# A minibinder for a DnaA C-terminal domain

Target, the chromosomal replication initiator DnaA C-terminal domain-containing protein of Aurantimonas coralicida: MNGPTIRCIQRETAIAFDVPLDAMTERGATRDLTRARHAAMYLARCLTNKSFPVVARCFGRDHATIMYGVDRVRHFHQRDPDFKRRINAAAEAVAKTVK

Starting binder, 85 residues: MPVNPENNEELAELVEEALEAARRRPGSLSPEFLEALRKIFRFQRENKFPEEVARFVGWVYYARKEDDEEDVTEILEELLELLEQ

The site includes a helical stretch of the target from Ala64 to His75, nearby loops, and arginines such as Arg35, Arg37 and Arg61. The binder meets it with helix 3, helix 4 and the loop between them. All structures and binding outcomes here come from computation, not measurement.

Each round makes one or more replacements in the binder and compares the result with the best design so far, called the reference.

## Helix 3, helix 4 and the connecting loop

Problem 1. Binder Tyr62, in helix 3, lies against target Ala64, Thr65 and Tyr68. How would Y62F change the interaction?

Solution. It is predicted to weaken it, so the starting design remains the reference. Phenylalanine lacks only the hydroxyl and touches the same residues. Binder Glu74 and Glu78 lose contacts with target Phe76 and Arg79, respectively, but nothing at position 62 explains the result.

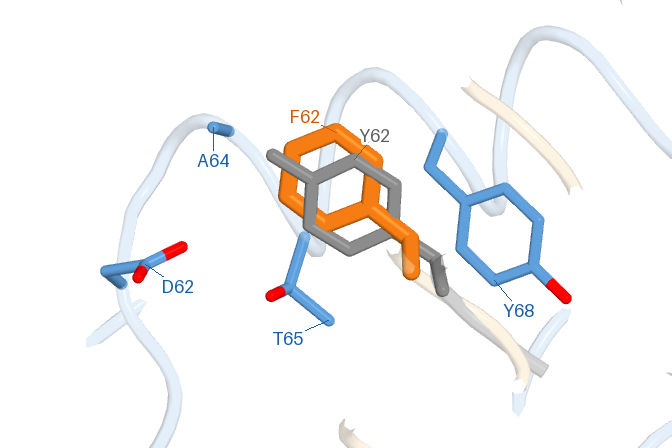
Y62F beside target Asp62, Ala64, Thr65 and Tyr68, with the old side chain gray, the new one orange and target residues blue. Here and below, any dashes link polar atoms that lie close in one sampled model; only those that persist from model to model count as bonds in the text.

Problem 2. Binder Asp68, in the loop, touches target Thr30 and hydrogen-bonds to Thr34. Does the D68E variant bind more tightly or more loosely than the reference?

Solution. More tightly, by prediction, and it becomes the reference. Glu68 rests on target Thr34, forms a salt bridge with Arg37 and hydrogen-bonds to His38 and Tyr68. The extra methylene probably brings the carboxylate within reach of these partners.

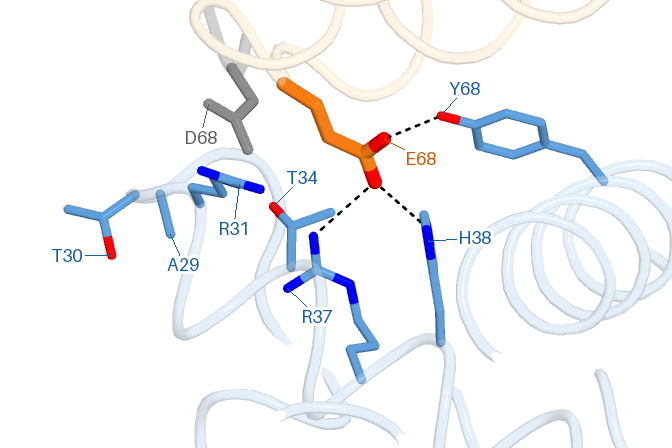
D68E with target Thr30, Thr34, Arg37, His38 and Tyr68.

Problem 3. Binder Glu68 now engages target Thr34, Arg37, His38 and Tyr68. Is it true that E68S would leave binding unaffected?

Solution. No, predicted binding drops, and Glu68 stays. Serine only grazes target Gly28, Ala29 and Thr34. Short and neutral, it seems unable to stand in for the glutamate.

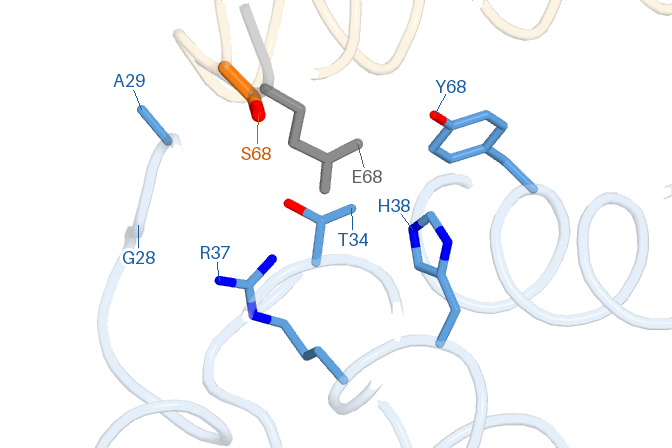
E68S with target Gly28, Ala29, Thr34, Arg37, His38 and Tyr68.

Problem 4. Binder Ile75, in helix 4, leans on target Arg72. What would I75V do to the interaction?

Solution. It is predicted to weaken it greatly, so Ile75 stays. Valine, one carbon smaller, merely brushes target Tyr68 and Arg72. Binder Arg55 loses its salt bridge and binder Glu68 its hydrogen bonds, suggesting that isoleucine's bulk helps seat the wider interface.

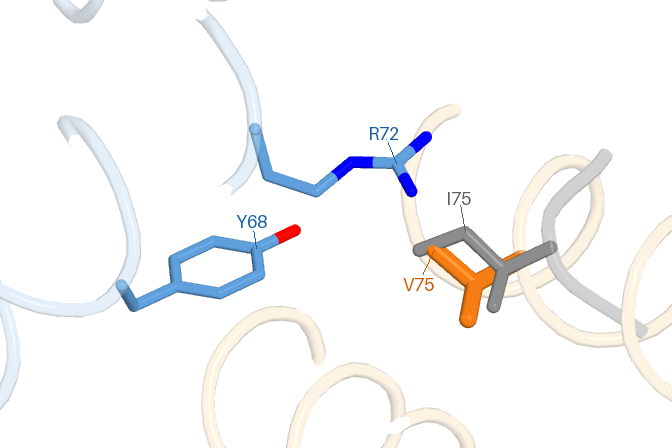
I75V beside target Tyr68 and Arg72.

Problem 5. In the reference carrying Glu68, binder Tyr62 touches target Ala64 and Tyr68. Does Y62F give tighter or looser binding here?

Solution. Tighter, in the model, and the reference now carries both D68E and Y62F. Phe62 keeps both contacts and adds target Thr65, perhaps because the ring settles better without its hydroxyl. The same replacement lost in round 1, so its value appears to depend on the surrounding design.

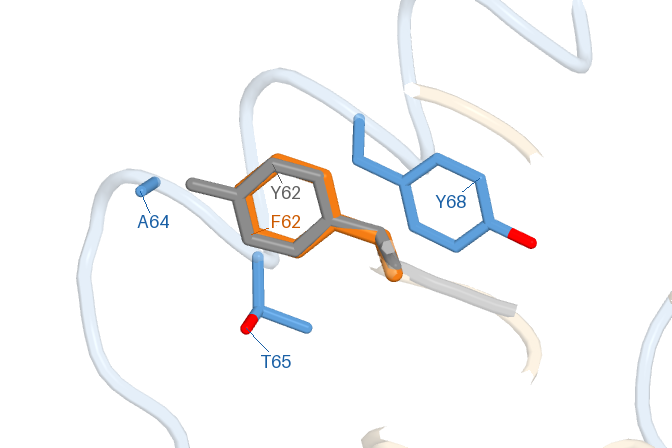
Y62F against target Ala64, Thr65 and Tyr68.

## Charged positions in helix 3 and the loop

Problem 6. Binder Arg55, in helix 3, forms a salt bridge with target Asp71. Would R55N leave binding unaffected?

Solution. No, predicted binding falls sharply, and Arg55 is kept. Asparagine makes no lasting target contact, probably lacking both the reach and the charge to pair with the aspartate.

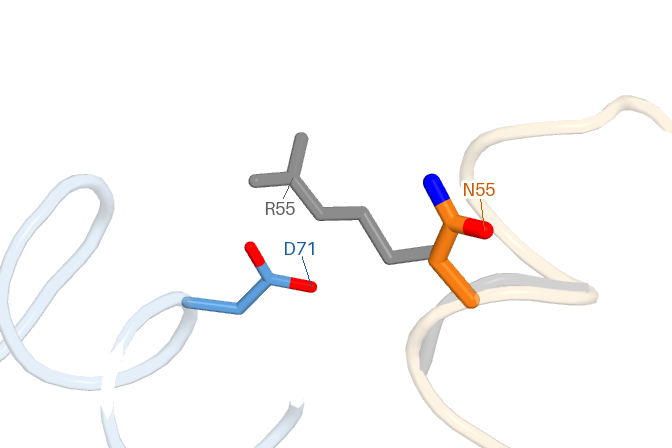
R55N near target Asp71.

Problem 7. Binder Glu66, in helix 3, forms salt bridges with target Arg27 and Arg61 and lies against Arg27 and Thr65. How would E66F change the interaction?

Solution. It is predicted to weaken it greatly, and the reference stands. The binder shifts, placing Phe66 against target Asp62 and Ala64. A neutral ring cannot balance the two arginines, which may explain the move.

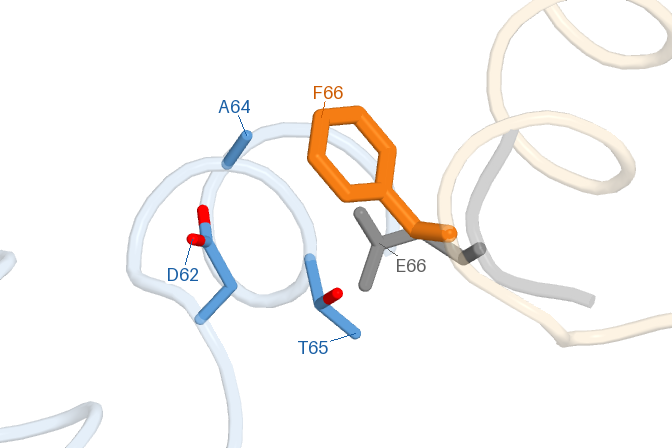
E66F with target Asp62, Ala64 and Thr65, the old binder laid onto the new pose.

Problem 8. E66G removes the side chain that pairs with target Arg27 and Arg61. Does this variant bind more tightly or more loosely?

Solution. More loosely, by prediction, though the drop is smaller than with phenylalanine. Glu66 stays. Glycine holds no lasting contact, and the binder shifts again, taking its Trp59 off target Tyr68 and its Phe62 off target Ala64 and Thr65. The glutamate seems to help fix the binder's position.

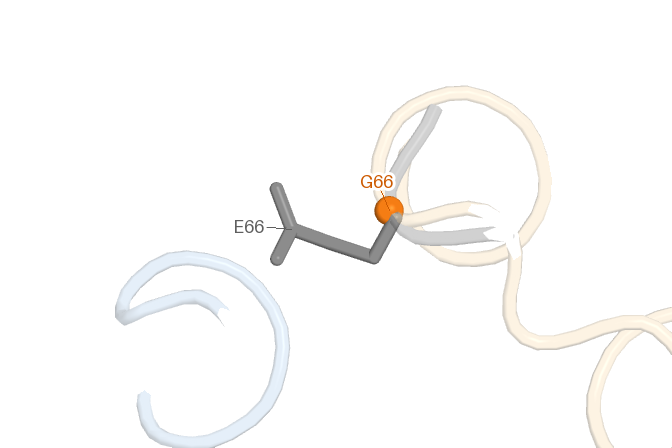
E66G, with the old binder laid onto the new pose and no target residue near enough to draw.

Problem 9. With Phe62 present, binder Glu68 still contacts target Thr34, Arg37, His38 and Tyr68. Is it true that E68S makes no difference in this setting?

Solution. No, predicted binding drops steeply, and Glu68 remains. Serine hydrogen-bonds to target Thr34 and the backbone of Ala29. As in round 3, it misses Arg37, His38 and Tyr68, and the nearer bonds apparently cannot compensate.

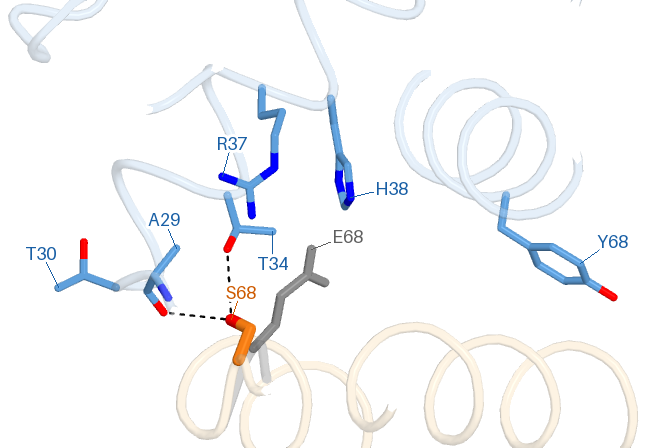
E68S with target Ala29, Thr30, Thr34, Arg37, His38 and Tyr68.

Problem 10. Binder Arg55 pairs with target Asp71, and binder Glu66 with target Arg27 and Arg61. How would R55K and E66W together change the interaction?

Solution. They are predicted to weaken it greatly, and neither is kept. Lys55 only skims target Tyr68, Asp71 and His75. Trp66 lies against target Arg27, Arg61 and Thr65, hydrogen-bonding to Thr65 and, backbone to backbone, to Gly28. Both positions lose their salt bridges, a plausible cause, but the round cannot divide the blame.

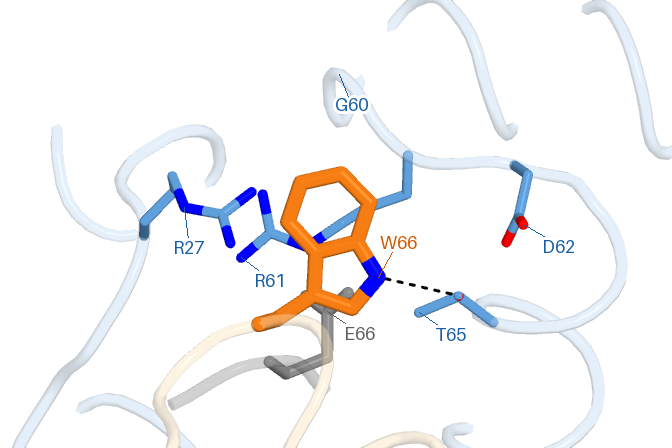
E66W with target Arg27, Gly60, Arg61, Asp62 and Thr65.

## Helix 3 near target Tyr68 and Asp71

Problem 11. Binder Trp59 covers target Tyr68, Asp71, Arg72 and His75 and hydrogen-bonds to Asp71. Does the W59E variant bind more tightly or more loosely?

Solution. Far more loosely, by prediction, so Trp59 stays. The model finds no reliable placement for the binder. Glutamate gives up the broad indole surface and would put negative charge near target Asp71, and either could be responsible.

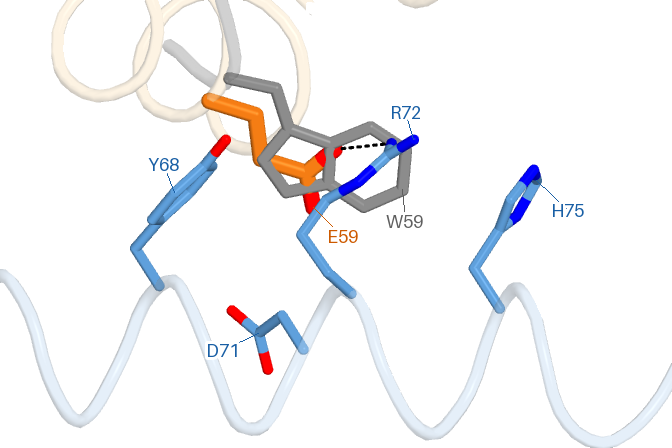
W59E with target Tyr68, Asp71, Arg72 and His75.

Problem 12. Binder Ala63, in helix 3, makes only glancing contact with target Tyr68. Is it true that A63F would leave binding unaffected?

Solution. No, predicted binding falls steeply, and Ala63 is retained. No trustworthy bound arrangement emerges. A phenyl ring may simply not fit, since light contact need not mean spare room.

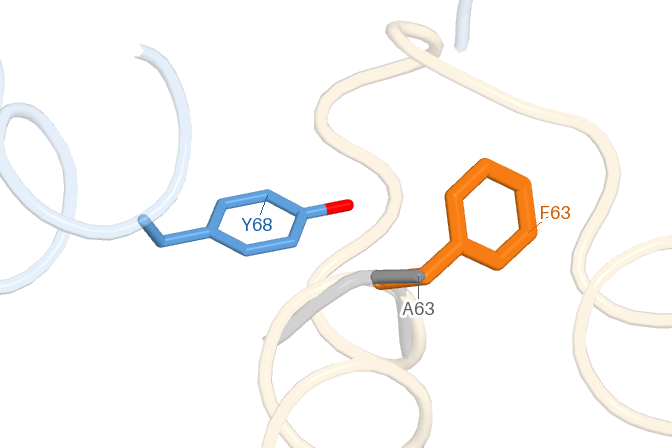
A63F near target Tyr68, the variant laid onto the earlier design's pose.

Problem 13. How would R55S, at the binder arginine paired with target Asp71, change the interaction?

Solution. It is predicted to weaken it greatly, and Arg55 stays. The binder's placement becomes uncertain, so no new contacts can be described. Like asparagine, serine is probably too short and lacks the needed charge.

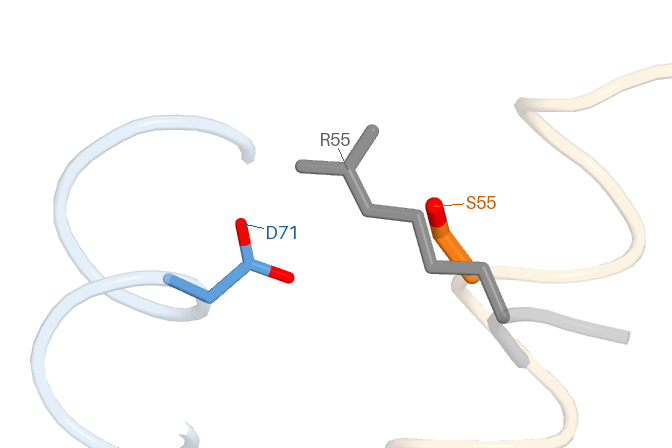
R55S near target Asp71.

## Helix 4 and the polar contacts of helix 3

Problem 14. Binder Glu70, in helix 4, touches target Thr30 and hydrogen-bonds to the backbone of Arg31. Does E70A give tighter or looser binding?

Solution. Much looser, in the model, so Glu70 is kept. Alanine touches target Arg31, but its methyl group cannot accept a hydrogen bond. Binder Asp71 also loses its salt bridge to target Arg35, so the glutamate may help anchor this end of the helix.

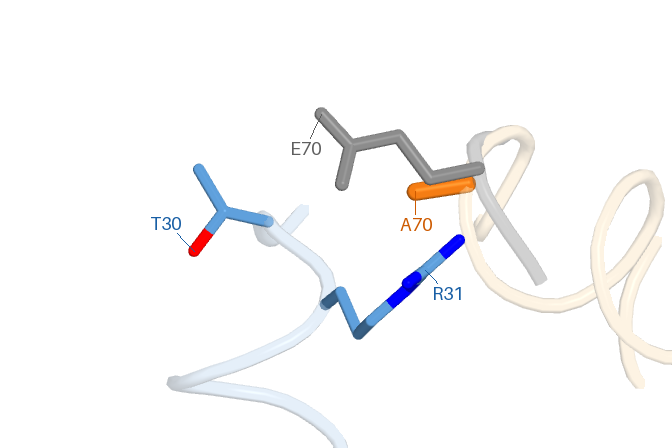
E70A beside target Thr30 and Arg31.

Problem 15. R55E reverses the charge of the binder residue paired with target Asp71. Would binding be unaffected?

Solution. No, predicted binding drops sharply, and the reference holds. Glu55 sits close to target Asp71, where the like charges probably repel. Binder Trp59 also loses its hydrogen bond to that aspartate.

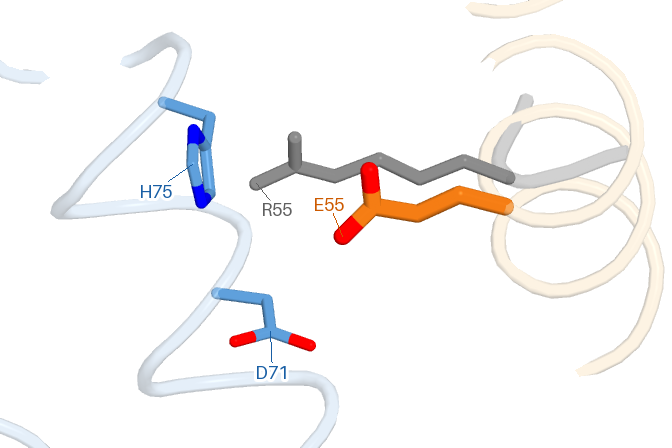
R55E with target Asp71 and His75.

Problem 16. Binder Glu66 contacts target Arg27, Arg61 and Thr65, while binder Glu70 contacts target Thr30 and Arg31. What would E66P with E70D do to the interaction?

Solution. The pair is predicted to weaken it greatly and is discarded. The model cannot place the binder reliably. Proline removes a charge and can distort a helix, while aspartate has less reach, but their effects cannot be separated.

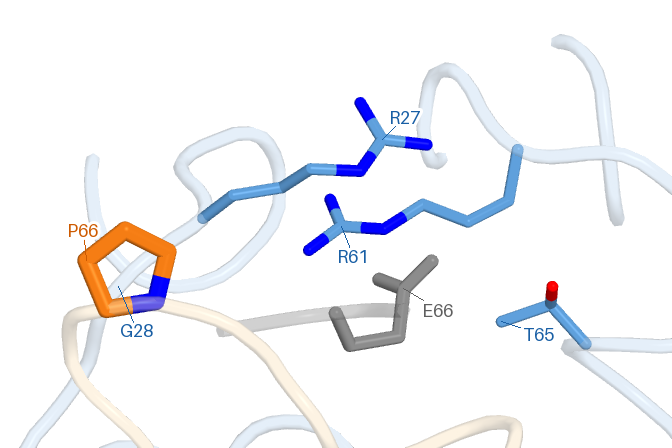
E66P with target Arg27, Gly28, Arg61 and Thr65, the variant laid onto the earlier design's pose.

Problem 17. Binder Glu66 bridges target Arg27 and Arg61 and touches Thr65. Does the E66D variant bind more tightly or more loosely?

Solution. Much more loosely, by prediction, so Glu66 remains. Aspartate keeps both salt bridges but no longer touches target Thr65, and binder Lys65 and Glu68 lose their hydrogen bonds. Charge alone seems insufficient, as the shorter side chain may pull its neighbors out of alignment.

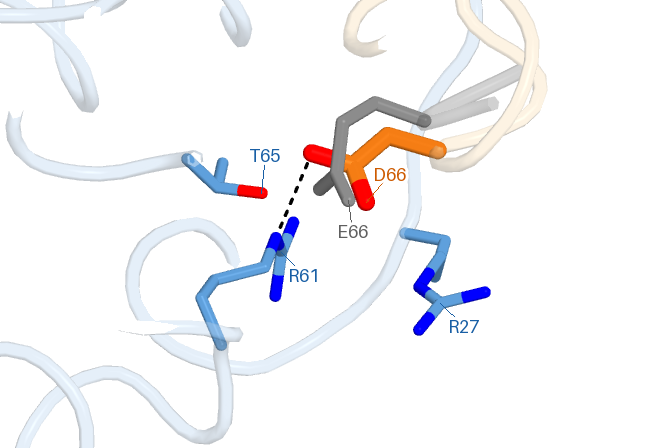
E66D with target Arg27, Arg61 and Thr65.

Problem 18. Binder Pro2, in a loop, has no lasting target contact, and binder Glu78, in helix 4, hydrogen-bonds to target His75. Is it true that P2S with E78L would leave binding unaffected?

Solution. No, predicted binding rises, and both are carried forward. Ser2 likewise makes no lasting contact, while Leu78 packs against target Phe76. Binder Trp59 also reaches Phe76, and binder Arg55 meets target His75. Nonpolar packing around Phe76 is a plausible reason, though neither replacement is tested alone.

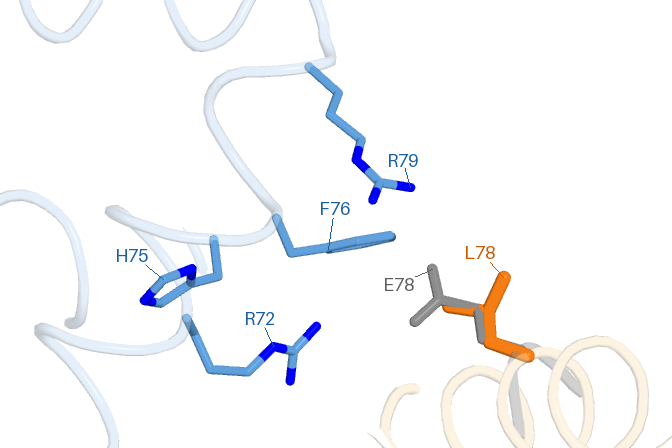
E78L with target Arg72, His75, Phe76 and Arg79.

## The whole interface

The best design overall carries P2S, Y62F, D68E and E78L. It has a confidently modelled interface and is predicted to bind far better than the starting binder.

Its sequence: MSVNPENNEELAELVEEALEAARRRPGSLSPEFLEALRKIFRFQRENKFPEEVARFVGWVYFARKEDEEEDVTEILELLLELLEQ

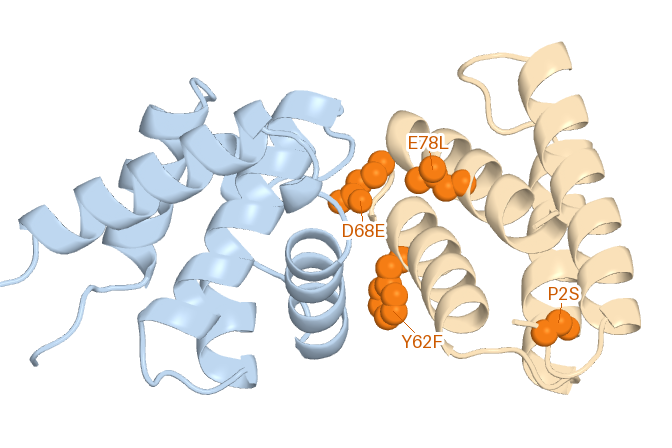
The final complex, with the target pale blue, the binder pale orange and side chains that differ from the start as orange spheres.

The predictions favor a nonpolar center. Binder Trp59 spreads over the target from Tyr68 to Phe76, and binder Ile75 supplies bulk against target Arg72. Phenylalanine suits binder position 62 when Glu68 is present. Leucine at 78 appears to suit target Phe76, though it is tested only alongside P2S.

Around that center, the predictions favor long charged side chains. Binder position 55 calls for arginine opposite target Asp71. Glutamate is preferred at 66 for target Arg27 and Arg61, at 68 for Arg37, His38 and Tyr68, and at 70 for Arg31. Binder Lys65, Asp71 and Glu74 add salt bridges but are never varied.

The predictions argue against shortening or neutralizing binder positions 55, 66, 68 and 70, placing an acid at 55 or 59, trimming Ile75, or putting a large ring at 63.